# Design review: a minibinder against a bacterial TetR-type protein

The starting design is a 64-residue minibinder of four helices, set against a helical face of a bacterial HTH tetR-type domain-containing protein. Nothing here has been made or assayed, and all structures and binding effects are predictions.

Target sequence: MKRQAKIEIQNALVDLMAEYPFQEISTKMICAYCNINRSTFYDYYKDKFDLLDTINSKHKEKFQFLLSALHHNFENIKQDKLKLYKFFIIIAKYIKHNEQFFKDILVTYPMKTLFIDYINLARDYYQQIMNDYSTTVTNKQLYVTYIIGGQAGVFINWLSNGCNESPEEVADILLANTIKLQN

Starting binder: MSRKERALARLDALIQAAADDPDGDDDDDFLDLIEVIINDDDLFEAHRSNPEARRRFRRFVRRQ

The predicted pose of the binder on its target:
């Protein structure tokens, strides 16, 4: 019961964010959507912001896990284009598996602070990688920002069109342009 | 056996299977394991919250 209620409350918020801006969603709307009393909601979450942060923090922690894995294995992955390709496929598949949440916060009613958090996370790890492996770029911070901007643009467009392209097709574009710009 | 204990046992078995694959590319085994972990909330939580699980995973990574 406890785990089922948490999942239903989280799914309710994600579903409602597809139809309403986050600021228009009330705890009452969430409870009505999943057919629970407000006391049940407050057993698990302080407010809707705590609920959203719980959902988003899970995804951020998983992206941090992925990026840390890339950083620790970059020399092995960099030397084999198929491994870097597979890494991008894993990211793309993860986004597609959770596309309703990411579309809600990045496309339907964009939430600037959440978007910036993901950008900063990627920047921190890509900057560390770039510092280790590039010898020709005079402004590594702007270069990393440019690469991440392109990747973010691709993912946002993909979410906007209902993830029509396969994760493999998305990963191809990310790989090709990441390698091209570094060389 | 609790939910957390089952998830930890599953994580340990996955790490061991990846380590025991003599014909696998170690980096492909690593990436496959990463994908399995992030797509299963119980496995991800087992890794995140258990220092012994993290040590076993790091030991596998060093062998890569």

Binder helix 2 lays F30, L31, I34, I37 and I38 across a largely hydrophobic target surface that includes F65, L66, A69, I90 and Y94. From helices 3 and 4, the binder's F44, H47 and F57 also meet the target's F65. Around the edge, binder acids pair with the target's K58, K62, K83, K86 and K93, and binder R48 pairs with the target's E61.

Each step changes the template, meaning the best design so far, and is compared with it.

## Step 1

Per the model, F30->L/E35->Q/I38->E/V61->N probably impairs recognition of the target severely. The variant has no reliable placement, so only the old contacts can guide us. Binder I38 lies against the target's F65, L66 and Y94, where a glutamate would be costly to bury, and Q35 lacks the charge to pair with the target's K93. Either could contribute, and the template stays.

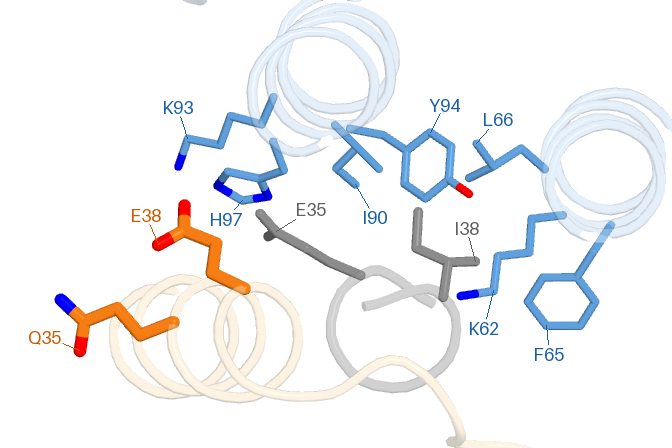
I38->E and E35->Q, overlaid on the template's pose near target F65, L66, K93 and Y94, with old side chains gray, new ones orange and target residues blue. Throughout, dashed lines are the polar contacts of just the one model drawn; a bond that most other predictions lack is treated as absent in the text.

## Step 2

With I34->T/E35->K/I37->V/D41->Y, binding drops sharply, per the model, and no dependable pose emerges. Binder E35 and D41 normally pair with the target's K93, K58 and K62. Removing both acids and adding a lysine probably suits this positive rim poorly, while T34 offers less nonpolar surface to the target's F65 and A69. The changes are dropped.

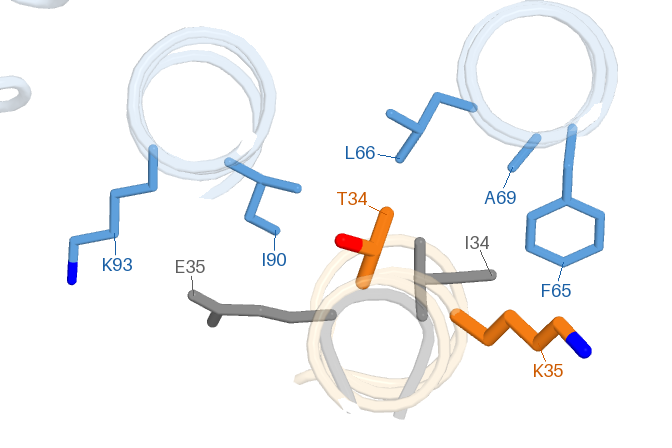
I34->T and E35->K beside target F65, A69, I90 and K93.

## Step 3

Carrying L31->F/I38->V/H47->F/R58->Y, the modelled complex appears more stable than the template. In helix 2, F31 keeps the leucine's contacts and also reaches the target's I77 and F87, while the smaller V38 still covers the target's F65, L66 and Y94. Binder F47 stays against the target's F65. In helix 4, Y58 replaces an unengaged arginine, hydrogen-bonding to the target's S68 and resting against its H72. The wider coverage plausibly helps, though no change is isolated. This becomes the template.

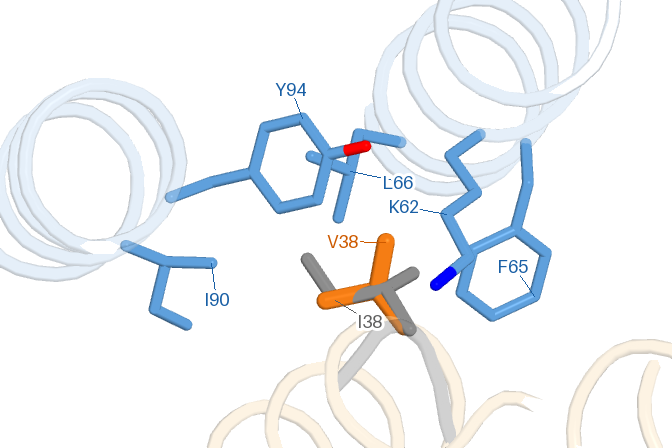
I38->V among target K62, F65, L66, I90 and Y94.

## Step 4

F30->M/E45->Q/R48->I makes predicted binding stronger, and all three changes are carried forward. The flexible M30 trades the target's A69 for F87 while keeping N73, and binder I34 now reaches both A69 and F87. In helix 3, Q45 and I48 only graze the target's E61, so the old R48 salt bridge is gone. A better fit around the target's F87 may outweigh that loss.

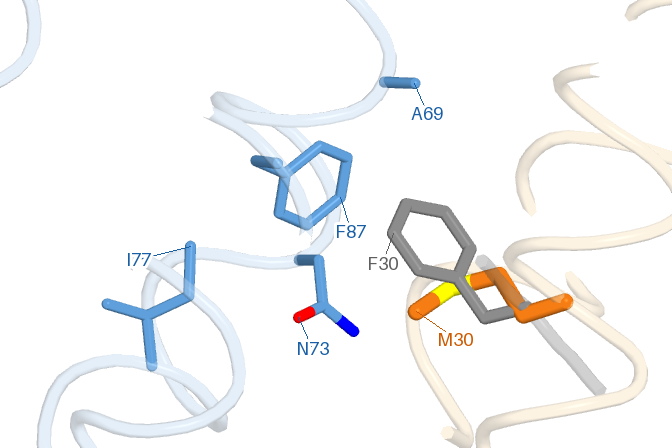
F30->M near target A69, N73, I77 and F87.

## Step 5

Where P22->A/D29->A/F44->I/R63->S is made, predicted affinity climbs, giving a new template. Binder I44 keeps the target's K62 and F65 but leaves E61, which now hydrogen-bonds to binder Q45 and touches I48. The smaller side chain may let helix 3 settle. A22, A29 and S63 have no lasting target contacts, though alanine generally favors helices. Binder D27 loses its salt bridges to the target's K83 and K86, along with an unfavorable approach to D80.

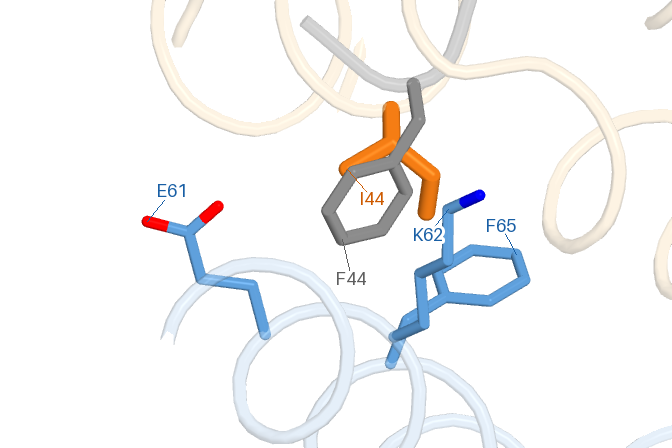
F44->I beside target E61, K62 and F65.

## Step 6

Per the model, F31->I/Q45->D/F47->L/V61->T probably weakens recognition a great deal. Binder I31 no longer reaches the target's K83, and T61 loses valine's packing against the target's H72 and N73. Binder D45 gains a salt bridge to the target's K58 but brings its charge close to E61, a former hydrogen-bond partner. L47 still meets the target's F65. Thinner packing and repulsion are likely costs, and the template stands.

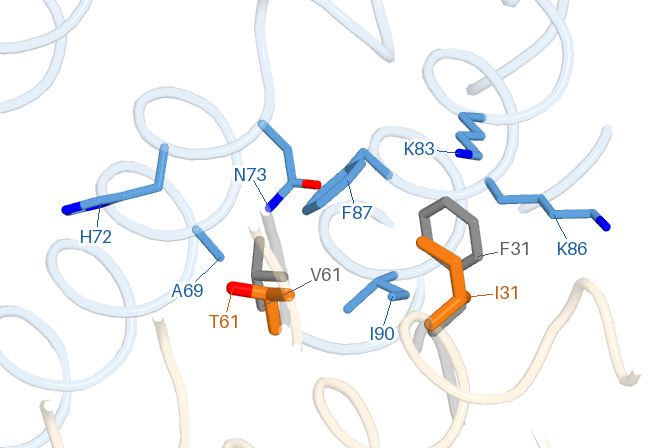
F31->I and V61->T with target H72, N73, K83, F87 and I90.

## Step 7

After D42->N/F47->H/V61->Q/Q64->E, modelled binding falls steeply. Binder N42 cannot keep the salt bridge to the target's R3. Q61 hydrogen-bonds to the target's N73 but leaves H72, and E64 loses the backbone hydrogen bond with the target's K83. H47 remains against the target's F65. Binder M30 also parts from the target's F87, suggesting that the disturbance spreads inward. Nothing is kept.

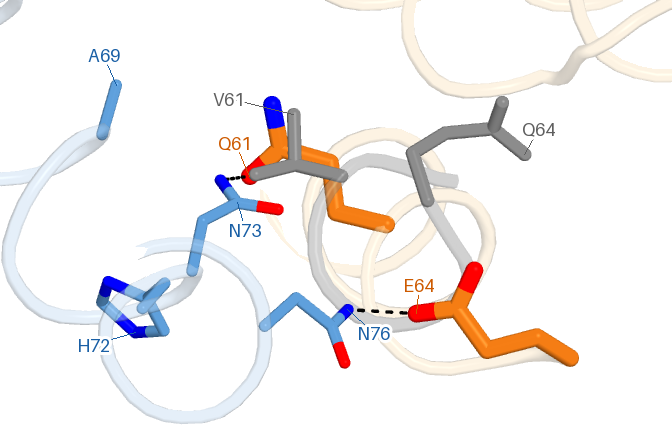
V61->Q and Q64->E near target A69, H72, N73 and N76.

## Step 8

Carrying D42->N/Y58->N/V61->T, the predicted complex looks less stable, so the template remains. Binder N58 touches the target's H72 but not S68, while T61 keeps valine's contacts and adds the target's A69. As in step 7, the salt bridge to the target's R3 disappears. That shared loss may matter, as may the added polarity at binder position 61.

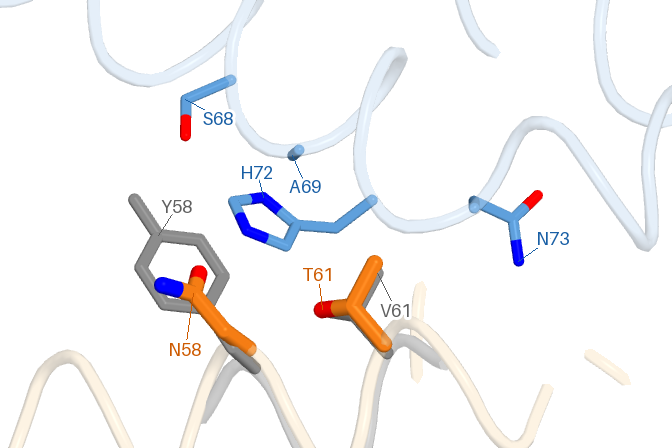
V61->T and Y58->N beside target S68, A69, H72 and N73.

## Step 9

R3->L/D40->N/Y58->E leaves predicted binding about the same, and the template is retained. Binder L3 removes a like-charge approach to the target's own R3, and N40 gives up only a faint contact with the target's K62. Binder E58 keeps the target's H72 but loses S68. The tyrosine's hydrogen bond therefore seems dispensable, unless the relieved repulsion masks its loss.

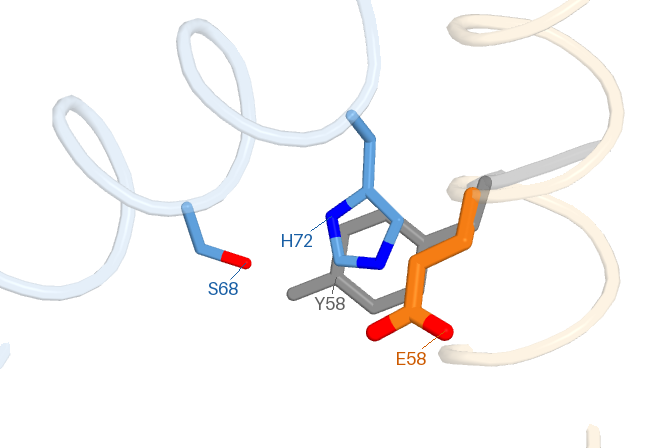
Y58->E beside target S68 and H72.

## Step 10

Where I37->V/D41->N/V61->I is made, computed affinity is essentially preserved. Binder V37 still touches the target's F65, and N41 replaces the salt bridge to the target's K62 with a hydrogen bond. I61 keeps the target's H72 and N73 and adds A69. These conservative changes seem tolerated because each retains its partners, but they do not displace the template.

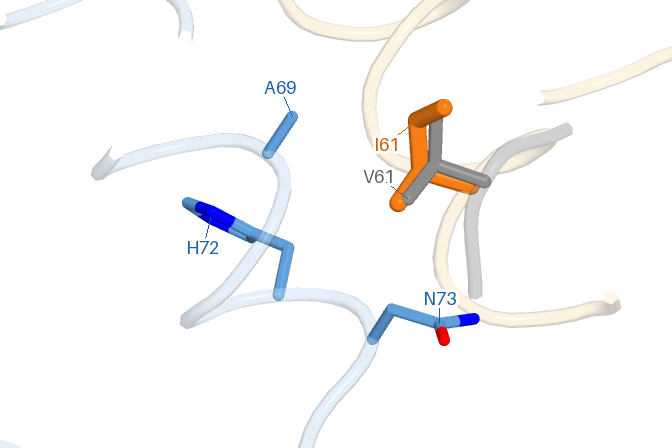
V61->I against target A69, H72 and N73.

## Step 11

Per the model, D27->E/M30->G/F31->L/I34->N probably damages recognition badly. Binder G30 has no side chain to offer the target's N73 and F87. L31 loses the target's F87 and I90, and polar N34 only skims the surface that isoleucine covered. E27 finds no lasting partner. Stripping this hydrophobic cluster is the likely cause, and glycine may also loosen helix 2. The variant is discarded.

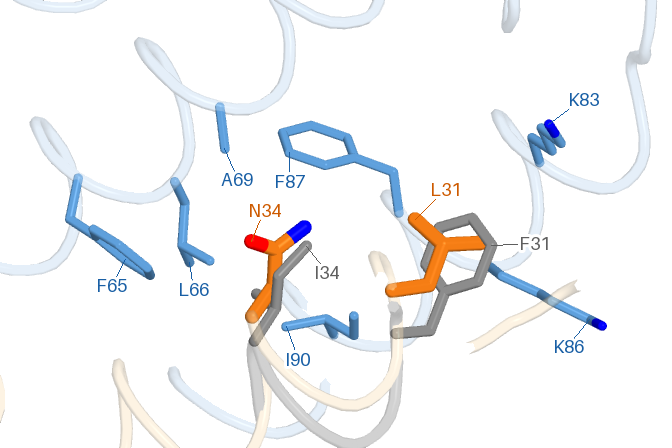
I34->N and F31->L near target A69, K86, F87 and I90.

## Step 12

With R3->Y/I44->E/F47->W/F57->Q, binding drops far below the template's, per the model. Binder E44 puts a charge against the target's F65 and near its like-charged E61, while Q57 loses the target's F65 and A69 altogether. W47 still meets that phenylalanine, and Y3 touches the target's R3. A more polar shell around the target's F65 plausibly explains the loss. The template holds.

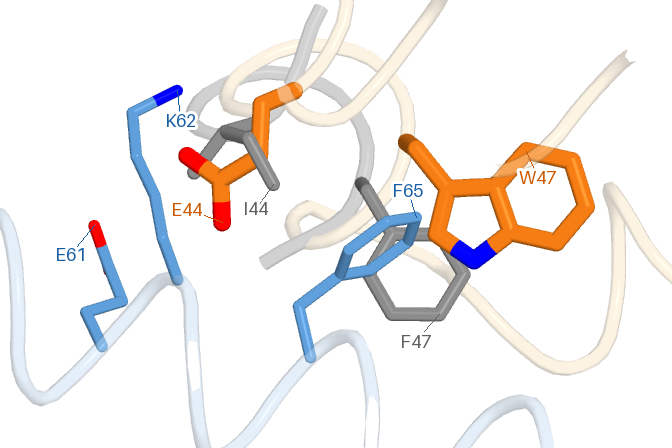
I44->E and F47->W around target E61, K62 and F65.

## Step 13

Carrying R3->D/V38->Y/N39->D/V61->T, the modelled complex appears less stable and is set aside. The bulky Y38 reaches the target's I90 but loses both packing and the backbone hydrogen bond with K62, suggesting that it is too large to sit as valine does. Binder T61 loses its packing against the target's H72 and N73. Neither D3 nor D39 finds a steady partner.

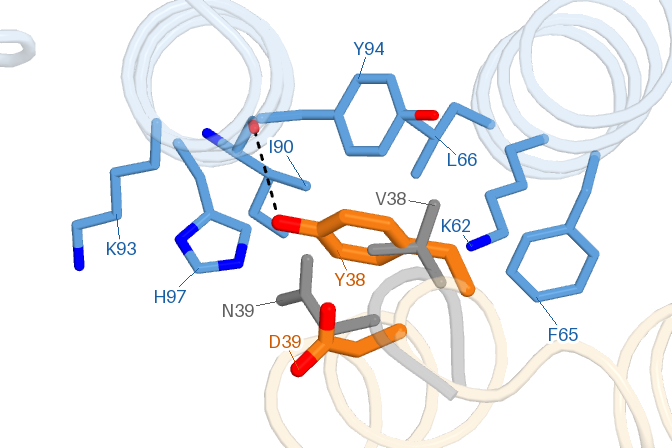
V38->Y and N39->D near target K62, F65, I90, Y94 and H97.

## Step 14

F31->M/Q45->K/F57->L/V61->T makes predicted binding much weaker. Binder M31 exchanges the target's K86 for I77, and K45 loses the hydrogen bond to the target's E61 without forming a salt bridge. L57 keeps the target's F65 but not A69, and T61 hydrogen-bonds to the target's N73 but leaves H72. Binder M30 and I34 also shed hydrophobic contacts, so several small losses may add up. The template is unchanged.

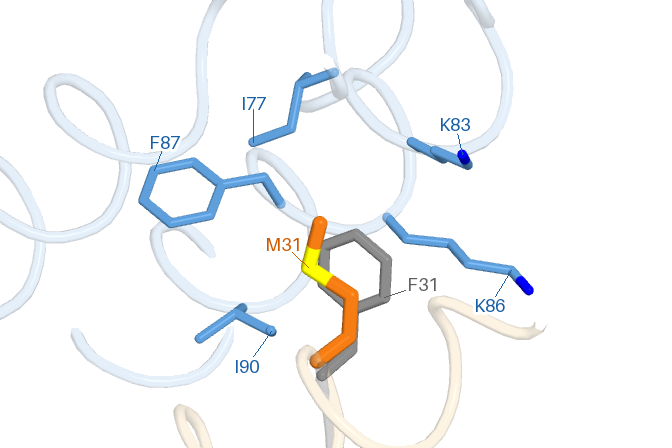
F31->M among target I77, K83, K86, F87 and I90.

## Step 15

Where M30->Q/I34->F/V38->D is made, predicted affinity plunges, and the model cannot settle on a placement. Binder D38 would bring a charge to the target's F65, L66 and Y94, echoing step 1. F34 may crowd the space between the target's A69, F87 and I90, and Q30 is a more polar neighbor for that F87. None is adopted.

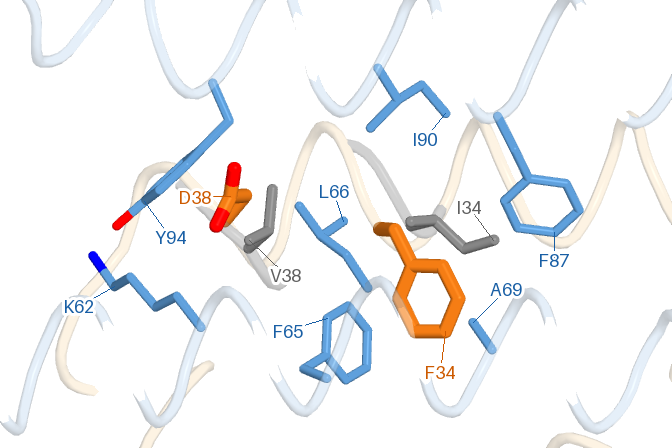
I34->F and V38->D, overlaid on the template's pose near target F65, L66, F87, I90 and Y94.

## Step 16

Per the model, I37->K/F47->L/Y58->L probably disrupts recognition severely, leaving no trustworthy pose. Binder I37 and F47 both cover the target's F65, so a lysine at one and a smaller side chain at the other could spoil that packing. L58 cannot hydrogen-bond to the target's S68, but step 9 tolerates that loss, making it a weaker suspect. The template stays.

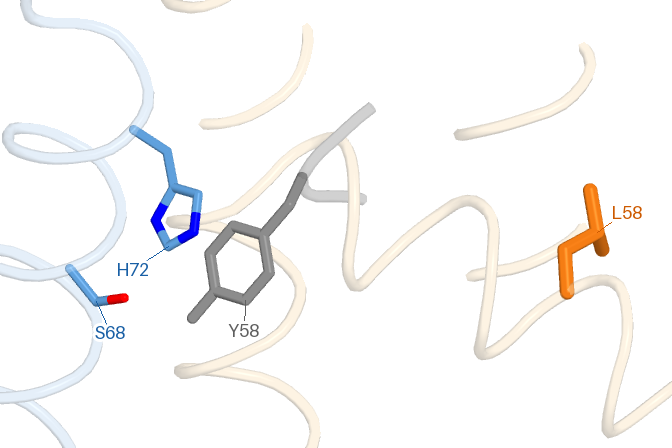
Y58->L, overlaid on the template's pose beside target S68 and H72.

## Step 17

With N39->Y/I44->M/R62->V, binding holds roughly steady, per the model. Binder Y39 turns a glancing contact into packing against the target's Y94 and H97, with hydrogen bonds to the backbone of K93 and Y94. M44 and V62 keep their predecessors' contacts. The contacts do not explain why the additions bring no clear gain, and the template is kept.

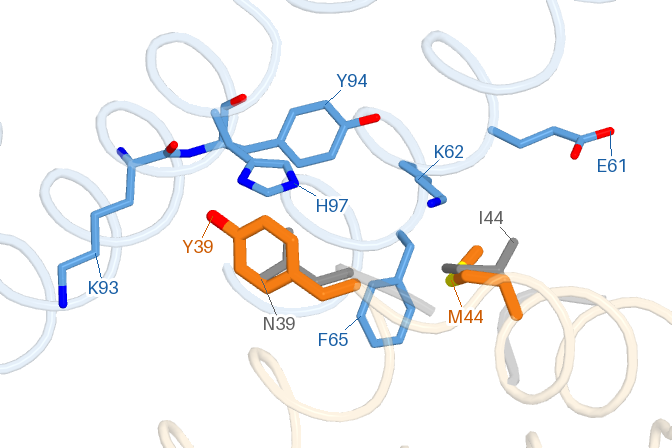
N39->Y and I44->M with target K62, F65, K93, Y94 and H97.

## The final design

The best design is the template from step 5, which combines the changes of steps 3, 4 and 5. It is predicted to bind far better than the start, with a confidently modelled interface.

Final binder: MSRKERALARLDALIQAAADDADGDDDDAMFDLIEVIVNDDDLIQAFISNPEARRRFYRFVRSQ

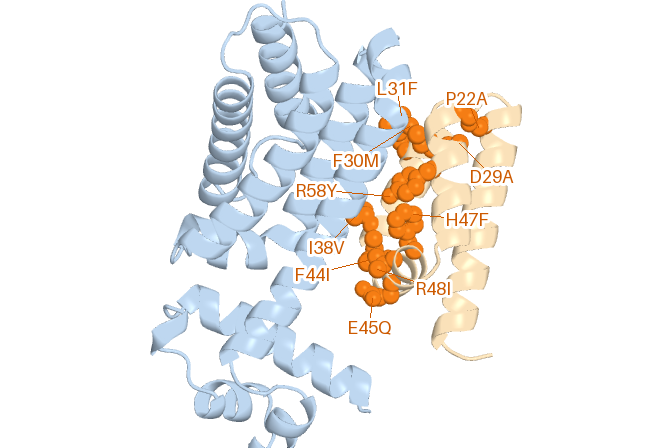
The whole final complex, with the target pale blue, the binder pale orange and side chains that differ from the start as orange spheres.

## What this target wants

Because changes come in groups, preferences at single positions remain inferences. The predictions favor hydrophobic cover over two adjoining patches. Binder M30, F31 and I34 fit around the target's F87 and I90, with an aromatic ring favored at 31 and a medium aliphatic side chain at 34. Binder positions 37, 38, 44, 47 and 57 surround the target's F65. Valine or isoleucine suits 37 and 38, isoleucine or methionine suits 44, and phenylalanine suits 47 and 57.

Along helix 4, the predictions favor valine or isoleucine at 61, facing the target's H72 and N73, and tyrosine at 58, where glutamate also seems tolerated. At the rim, they favor acids at binder 28, 35 and 42 for the target's K86, K93 and R3. Aspartate or asparagine at 41 suits the target's K62, and neutral glutamine at 45 suits its E61.

The predictions argue against charges at binder 37, 38 and 44, polar side chains at 34, 57 and 61, large rings at 34 and 38, and glycine at 30. Every variant with such a change is predicted to bind worse than its template, even when it forms new hydrogen bonds or salt bridges.